# Side-chain swaps in a minibinder against a Spirosoma DUF695 protein

The site on this DUF695 domain-containing protein from Spirosoma posed a problem of mixed chemistry. Nonpolar side chains lay along its strands, with prolines and charged residues in the neighbouring loops, so a binder had to cover greasy surface while accommodating polar groups. Nothing here was measured: all structures and binding effects are computational predictions.

Target sequence: MNEPAYPLRSSPDRQTFAFLSVSPARIIAKQVLYDPIDEQVVNLALVDVMPDGRLADDVVSDNQDMPTVIATVVRTMFLFWDAYPEKLIYIQGRDTARTRFYRILISRELDRAQELFWIYGKRPDGQYERFVPDQLYTGFAFQLKSQSV

Starting binder, 75 residues: NEEDKDIEIIAYIYEVELPDGSEYVVYVFKVRRNGKEKVLAFTHPANDITWEEDVERMAEIAEKVIEIIKEEEEQ

Backbone model:
């Protein structure tokens, strides 16, 4: 199922993206940040932009637009990979509940997502493996499928 | 009470380049309330501003739209 994404603004280096999360109650500026962990891996974080320019590192649940926000974040991943196709994108929930939420989302979209990129789960001992639904993970990594041989 | 259930907002963002090379970001909000539609539009320059300023302007515009909607609700 195609979920519409919000319109995106991109930073010049394509490592930061911004959009407006819209509900009848609120309009919240959000950013998706791609920060290097090492030479080959970046961390993906979703944050709120406060009116004074400060960043809030949490999801605003009262906007009731999670499917659209997820679609928007996925679109930023492909925009990022358009500039940096070799980079691995890593996400980690701030707590167990958010990590479980990410696992559930990945599981629901698994068949469709795997057509486009490889998905890995980070086990509690720190080892990465191909994502398996219902397995315990502490984080997730994504890799754009490479070109043909 | 008449809360946000009667309101629908759709946001559009465009980048516009004029012939002289100047660039602008245009925000358009379609606001529907009780079967009536209103369009709000905001612009800011895209030349010679930092990304941080660009994002701050986006957040300010979002706040202004909500303020306008709340004022209309009180009338």
């Amino acid at each position: 199922m195609n979920e519409p994404a919000y319109p995106l603004r991109s930073s010049p280096d394509r490592q930061t993206f911004a959009f407006l999360s819209v509900s009848p109650a609120r309009i919240i500026a959000k950013q998706v940040l791609y920060d290097p962990i090492d030479e080959q891996v970046v961390n993906l974080a979703l944050v709120d932009v406060m009116p004074d320019g400060r960043l809030a590192d949490d999801v605003v649940s009262d906007n009731q637009d999670m499917p659209t926000v997820i679609a928007t974040v996925v679109r930023t991943m492909f925009l990022f990979w358009d500039a940096y196709p070799e980079k691995l994108i890593y996400i980690q929930g701030r707590d167990t509940a958010r990590t479980r939420f990410y696992r559930i989302l990945i599981s629901r979209e698994l068949d469709r997502a795997q057509e486009l990129f490889w998905i890995y789960g980070k086990r509690p001992d720190g080892q990465y493996e191909r994502f398996v639904p219902d397995q315990l993970y502490t984080g997730f990594a994504f890799q754009l499928k490479s070109q043909s041989v | 009470n008449e809360e946000d259930k009667d309101i629908e907002i759709i946001a559009y963002i465009y980048e516009v380049e004029l012939p002289d090379g100047s660039e602008y970001v245009v925000y358009v909000f379609k606001v529907r309330r009780n079967g009536k539609e209103k369009v709000l539009a905001f612009t800011h320059p895209a030349n010679d501003i930092t990304w941080e300023e660009d994002v701050e302007r986006m957040a300010e515009i979002a706040e202004k739209v909500i303020e306008i909607i709340k004022e209309e609700e009180e009338q």

In the starting model, binder strand residues I9, I13, Y27 and F29 lay against target P7, R9, L20, V22 and I27. The binder's helix added W51, V55, M58, A62, E63, V65 and I66, while its E15 and D54 formed salt bridges with target R9. Each variant was compared with the reference, the best design up to that point. All swaps were in the binder.

## I66R

The complex with I66R was likely far looser than with the starting design. Helix residue I66 had packed against target R26 and I27, but the variant could not be placed reliably. Trading a nonpolar contact for a positive charge near target R26 may have contributed.

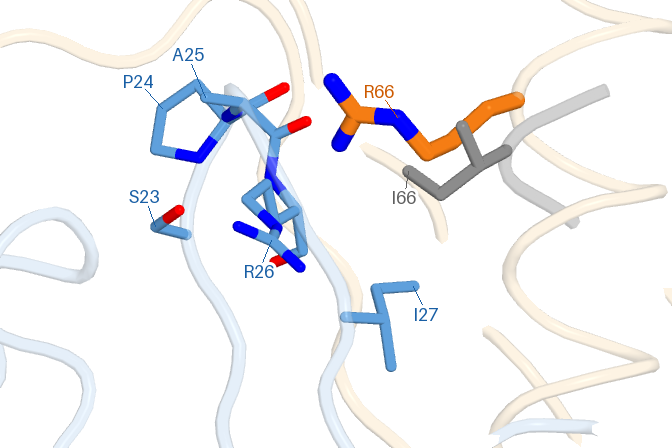
I66R overlaid on the earlier pose near target A25, R26 and I27, with the old side chain gray, the new one orange and target residues blue. In every panel, a dashed line is a polar contact in that particular model; the discussion ignores those that don't recur across predictions.

## D4L and D54E

Together, D4L and D54E were predicted to enhance affinity. Loop residue D4 had grazed target P24, whereas L4 made no lasting contact. On the helix, E54 kept the salt bridge to target R9 and also packed against it. Glutamate's extra reach might have helped, but neither swap was tested alone. Both entered the reference.

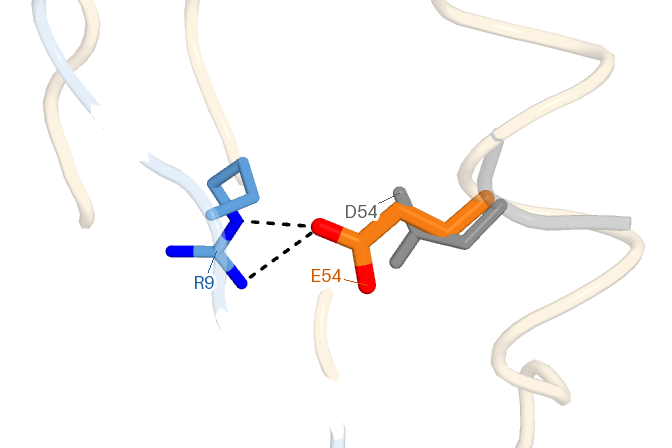
D54E beside target R9.

## F29Y, E54A and V65I

Introducing F29Y, E54A and V65I produced a large loss in predicted binding, and no dependable pose emerged. Binder F29 had contacted target L20 and I27, and binder V65 had also touched that isoleucine. The swaps added a hydroxyl and extra bulk near this nonpolar patch and removed an acid from target R9. Their effects could not be separated.

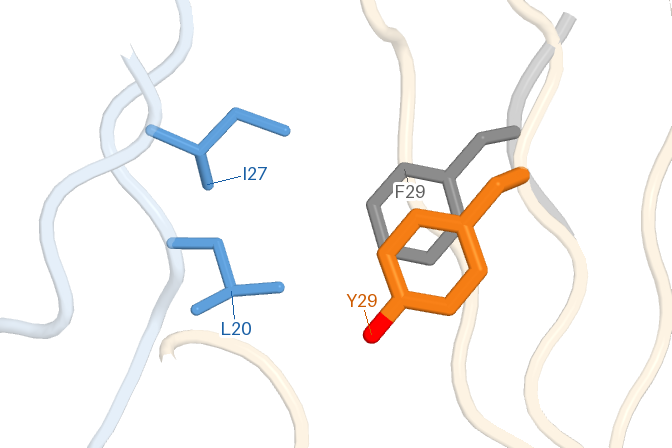
F29Y overlaid on the earlier pose beside target L20 and I27.

## I7L

With I7L, the modelled complex seemed just as tightly bound. The loop isoleucine had only brushed target P24, and leucine settled against it. That peripheral contact apparently added little, and the swap was dropped.

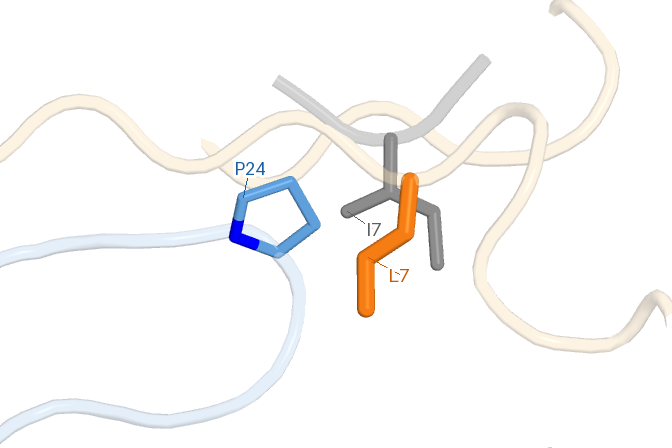
I7L beside target P24.

## A11V

The A11V complex was likely no different in strength from the reference. On the binder's first strand, alanine had scarcely reached target P7 and V22, while the larger valine packed against the latter. The reference stayed as it was.

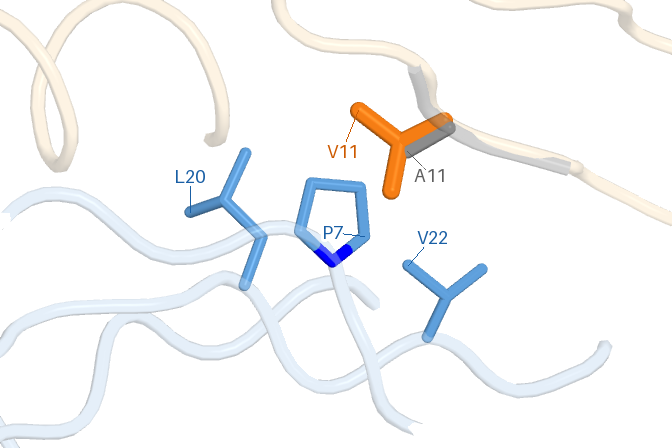
A11V among target P7, L20 and V22.

## A62G

A62G was predicted to enhance affinity and joined the reference. Helix residue A62 had rested on target I27, which glycine only skimmed. The contacts did not explain the gain, especially as glycine usually destabilizes helices.

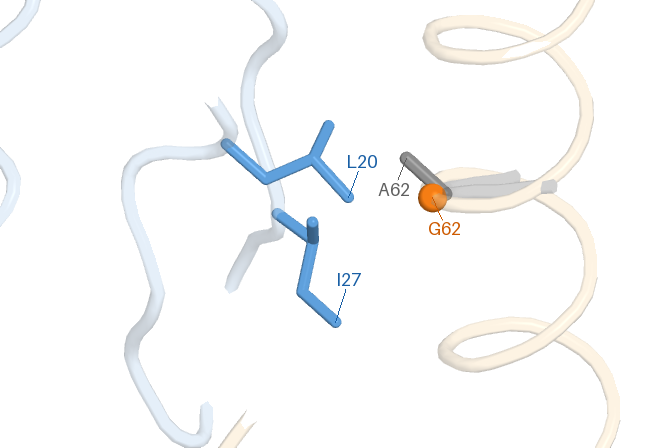
A62G near target L20 and I27.

## I66R on the updated reference

I66R produced no net change in predicted binding and was not kept. Arginine gave up isoleucine's contacts with target R26 and I27, instead packing against target A25 and hydrogen bonding to its backbone. Binder F29 also lost touch with target I27. The earlier large loss therefore seemed to depend on the background, which had since acquired D4L, D54E and A62G.

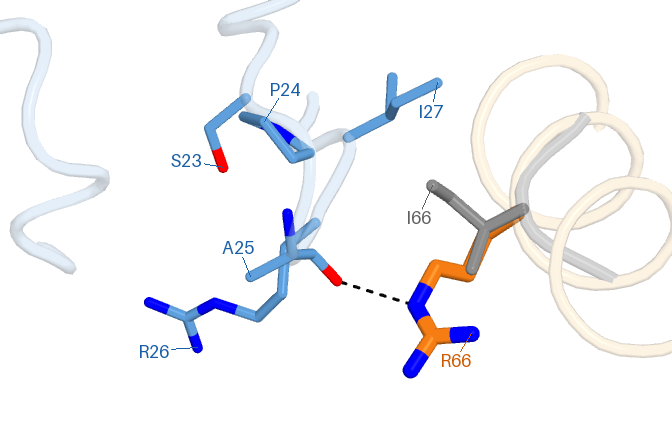
I66R near target A25, R26 and I27.

## F29L, E54P and E63L

With F29L, E54P and E63L, the complex seemed far more loosely bound, and the prediction found no reliable pose. The swaps removed the aromatic ring over target L20 and I27, an acid paired with target R9, and the glutamate against target P51. Proline could also have distorted the helix, but no single cause was isolated.

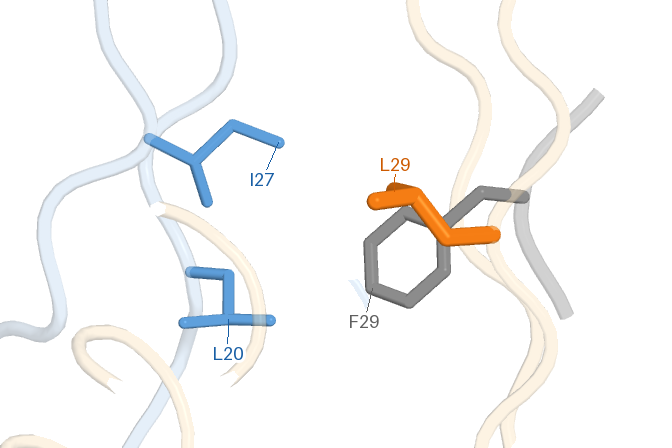
F29L overlaid on the earlier pose beside target L20 and I27.

## E60Q

The E60Q complex was likely about as tight as the reference, which was retained. Helix residue E60 had made no consistent contact. Glutamine, whose amide can donate hydrogen bonds as a carboxylate cannot, bonded to the backbone of target P51 and packed against that residue. Binder E56 and A59 also gained contacts with target G53 and V49, respectively.

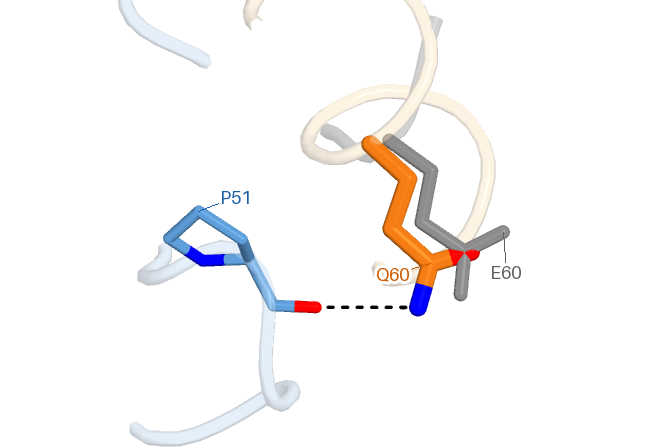
E60Q beside target P51.

## E56Q

E56Q was predicted to preserve affinity. One helical turn from position 60, glutamate had lacked a stable contact, whereas glutamine hydrogen bonded to the backbone of target P51 and G53. Binder L4 also reached target P24. The reference was unchanged.

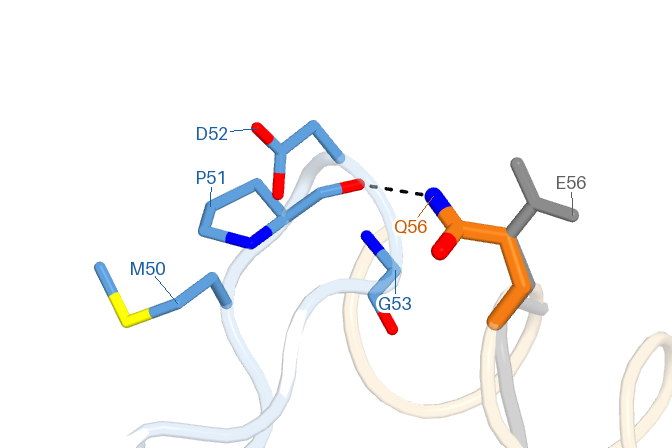
E56Q near target M50, P51, D52 and G53.

## A11V, E56Q and E60Q

Combining A11V, E56Q and E60Q produced a gain in predicted binding, and all three were carried forward. Binder V11 packed against both target P7 and V22. Where the glutamates had been unengaged, Q56 hydrogen bonded to the backbone of target P51 and D52 and packed against D52 and G53, while Q60 packed on target P51 and bonded to its backbone. Binder A59 met target V49. Each swap had been neutral alone, suggesting that small contributions added up.

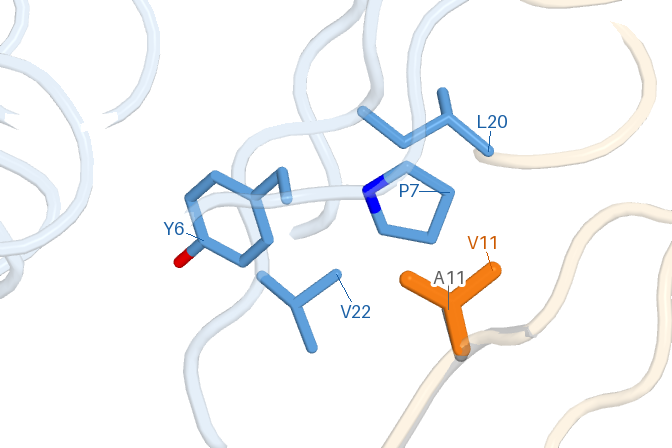
A11V among target Y6, P7, L20 and V22.

## E54D and I66M

With E54D and I66M, the modelled complex seemed equally tight, and neither was adopted. Aspartate maintained the salt bridge to target R9, which binder E15 now also packed against. Methionine kept isoleucine's contacts with target R26 and I27. This weakened the case that acid length at binder position 54 mattered.

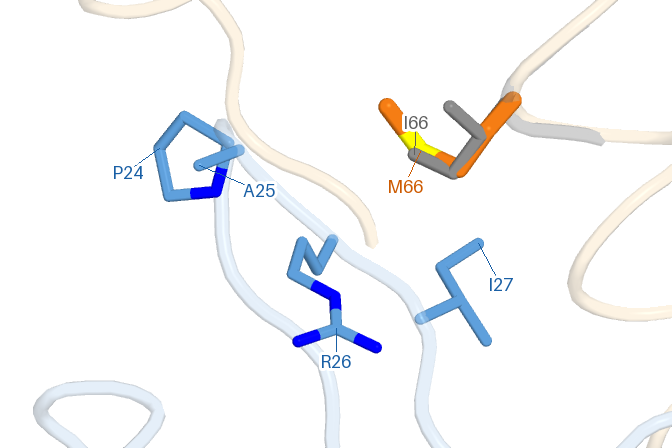
I66M near target A25, R26 and I27.

## Y14E

The Y14E complex was likely no tighter or looser than the reference. Neither side chain at this strand position engaged the target, which probably explained the tolerance. Binder I7 picked up a contact with target P24, but the swap was set aside.

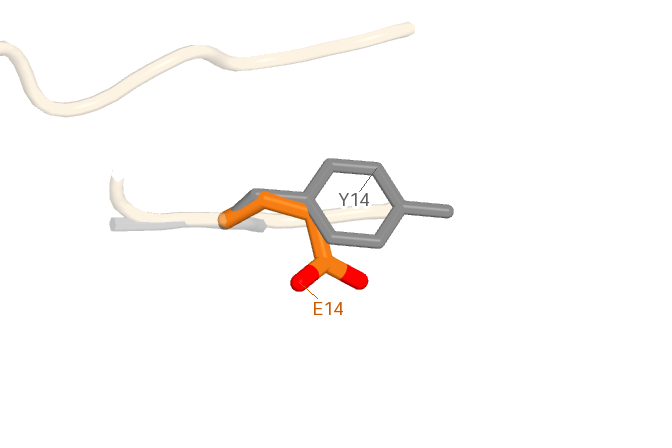
Y14E, with no target residue close enough to draw.

## E23F

E23F was predicted to leave affinity unchanged and was not retained. On the binder's second strand, the new ring found no lasting target partner, just like the glutamate before it. Binder I7 again met target P24.

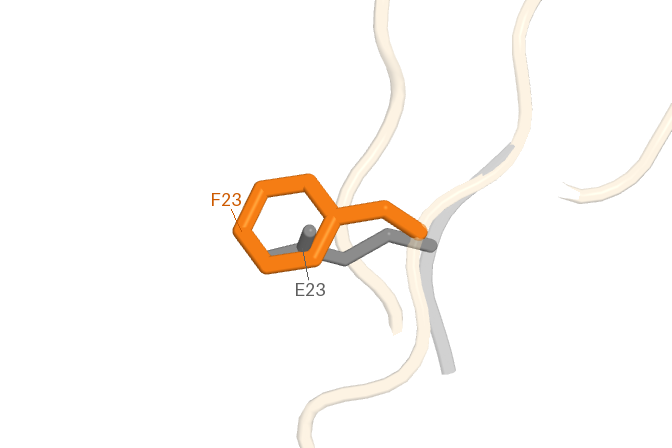
E23F, with no target residue near enough to show.

## D6G, E17T and I66R

D6G, E17T and I66R produced no net change in computed binding, so the reference stood. Binder positions 6, in a loop, and 17, in a strand, stayed off the interface. R66 merely grazed target A25 and I27 in place of isoleucine's packing. Binder F29 lost target I27, while binder E15 gained packing on target R9.

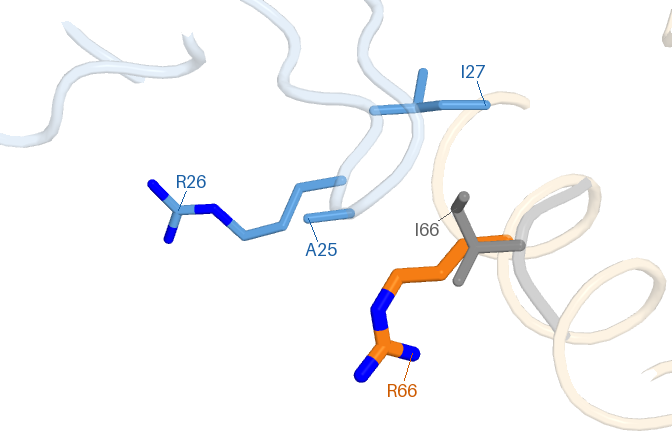
I66R beside target A25, R26 and I27.

## I13M, E15D and I66F

With I13M, E15D and I66F, the predicted complex seemed just as tightly bound. Binder M13 kept target P7 and R9 and added L20, D15 preserved the salt bridge to target R9, and F66 extended its position's contacts to target A25. Binder E3 gained contacts, including target P24 and A25, but binder F29 lost target I27. Gains and losses may have balanced, and none of the swaps was kept.

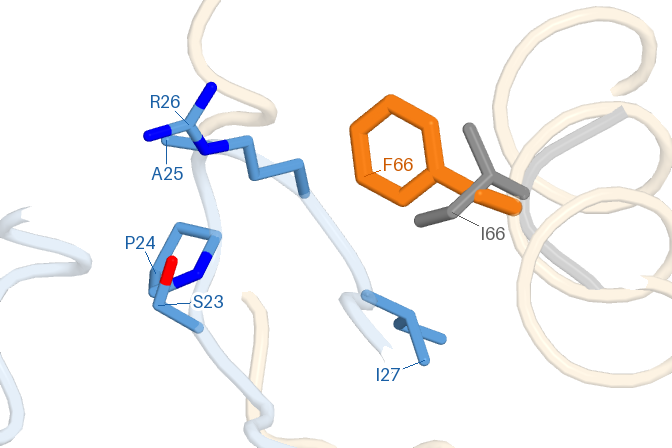
I66F near target P24, A25, R26 and I27.

## M58L

The M58L complex was likely looser than the reference, and the swap was rejected. From the helix, methionine had spanned target R9, A18, F19 and L20. Leucine no longer reached that arginine, and binder Y27 lost target L20. The shorter, branched side chain probably fitted this space less well and disturbed its neighbour.

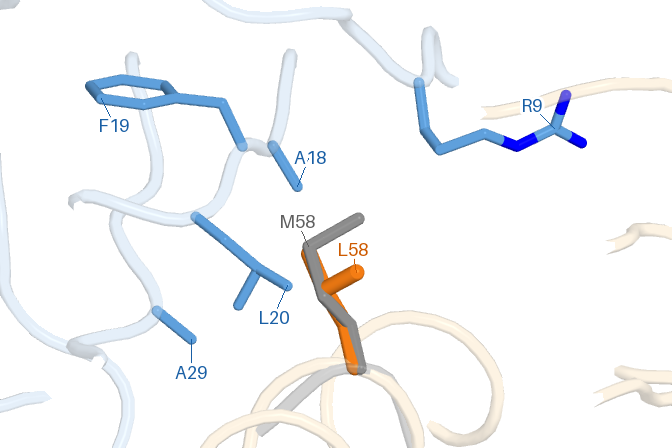
M58L among target R9, A18, F19, L20 and A29.

## Y27R, E54R and Q60V

Y27R, E54R and Q60V were predicted to reduce affinity sharply, with no trustworthy pose. The swaps removed a ring from target L20, reversed a charge paired with target R9, and deleted an amide bonded to target P51. Repulsion from the target's arginine was plausible but was not isolated.

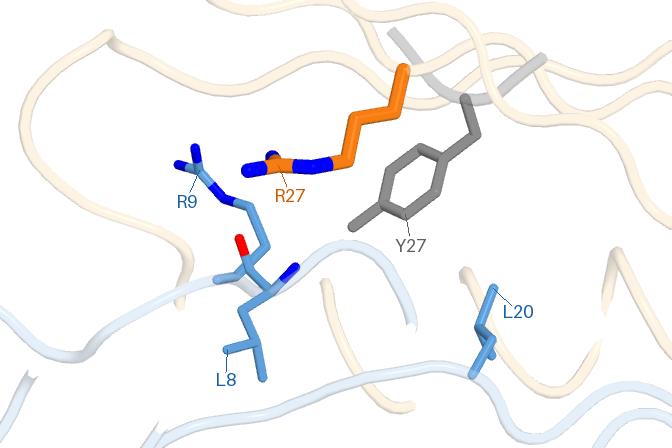
Y27R overlaid on the earlier pose near target L8, R9 and L20.

## The final design

The best design came from the A11V, E56Q and E60Q variant and also carried D4L, D54E and A62G. It was predicted to bind far better than the start, with a confidently modelled interface.

Final sequence: NEELKDIEIIVYIYEVELPDGSEYVVYVFKVRRNGKEKVLAFTHPANDITWEEEVQRMAQIGEKVIEIIKEEEEQ

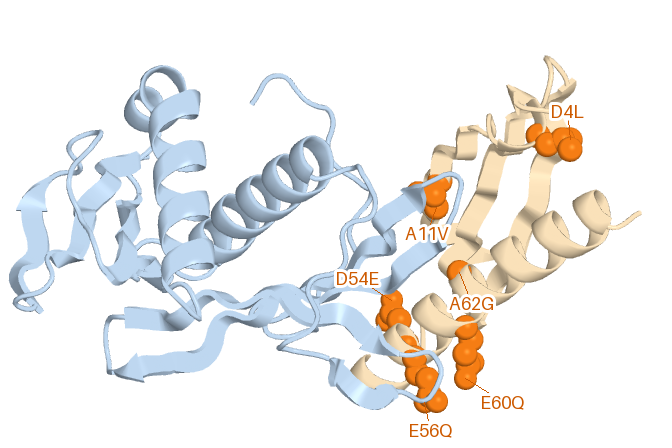
The final complex, with the target pale blue, the binder pale orange and side chains that differ from the start as orange spheres.

## What this target wants from a binder

The predictions favored a nonpolar core, with binder M58 spanning target R9 and A18 to L20, and aromatic Y27 and F29 against target L20. Binder W51 lay across target R9 to S11 and T16 to A18, and binder V55 met target Q31 and V49, though neither was varied.

Around that core, the models favored acids at binder positions 15 and 54 for target R9, with either aspartate or glutamate tolerated. Glutamines at binder 56 and 60, bonding to the backbone around target P51, helped in combination with valine at 11. Glycine was preferred to alanine at binder 62, for unclear reasons. Binder 66 accepted several nonpolar side chains, while arginine there brought either no gain or a large loss.

The predictions argued against leucine at binder 58 and offered no reward for swaps at noncontacting positions 14 and 23. They also disfavored every variant that removed the acid at 54, although each of those changed Y27 or F29 as well, so the cautious course would be to preserve both the charge and the rings.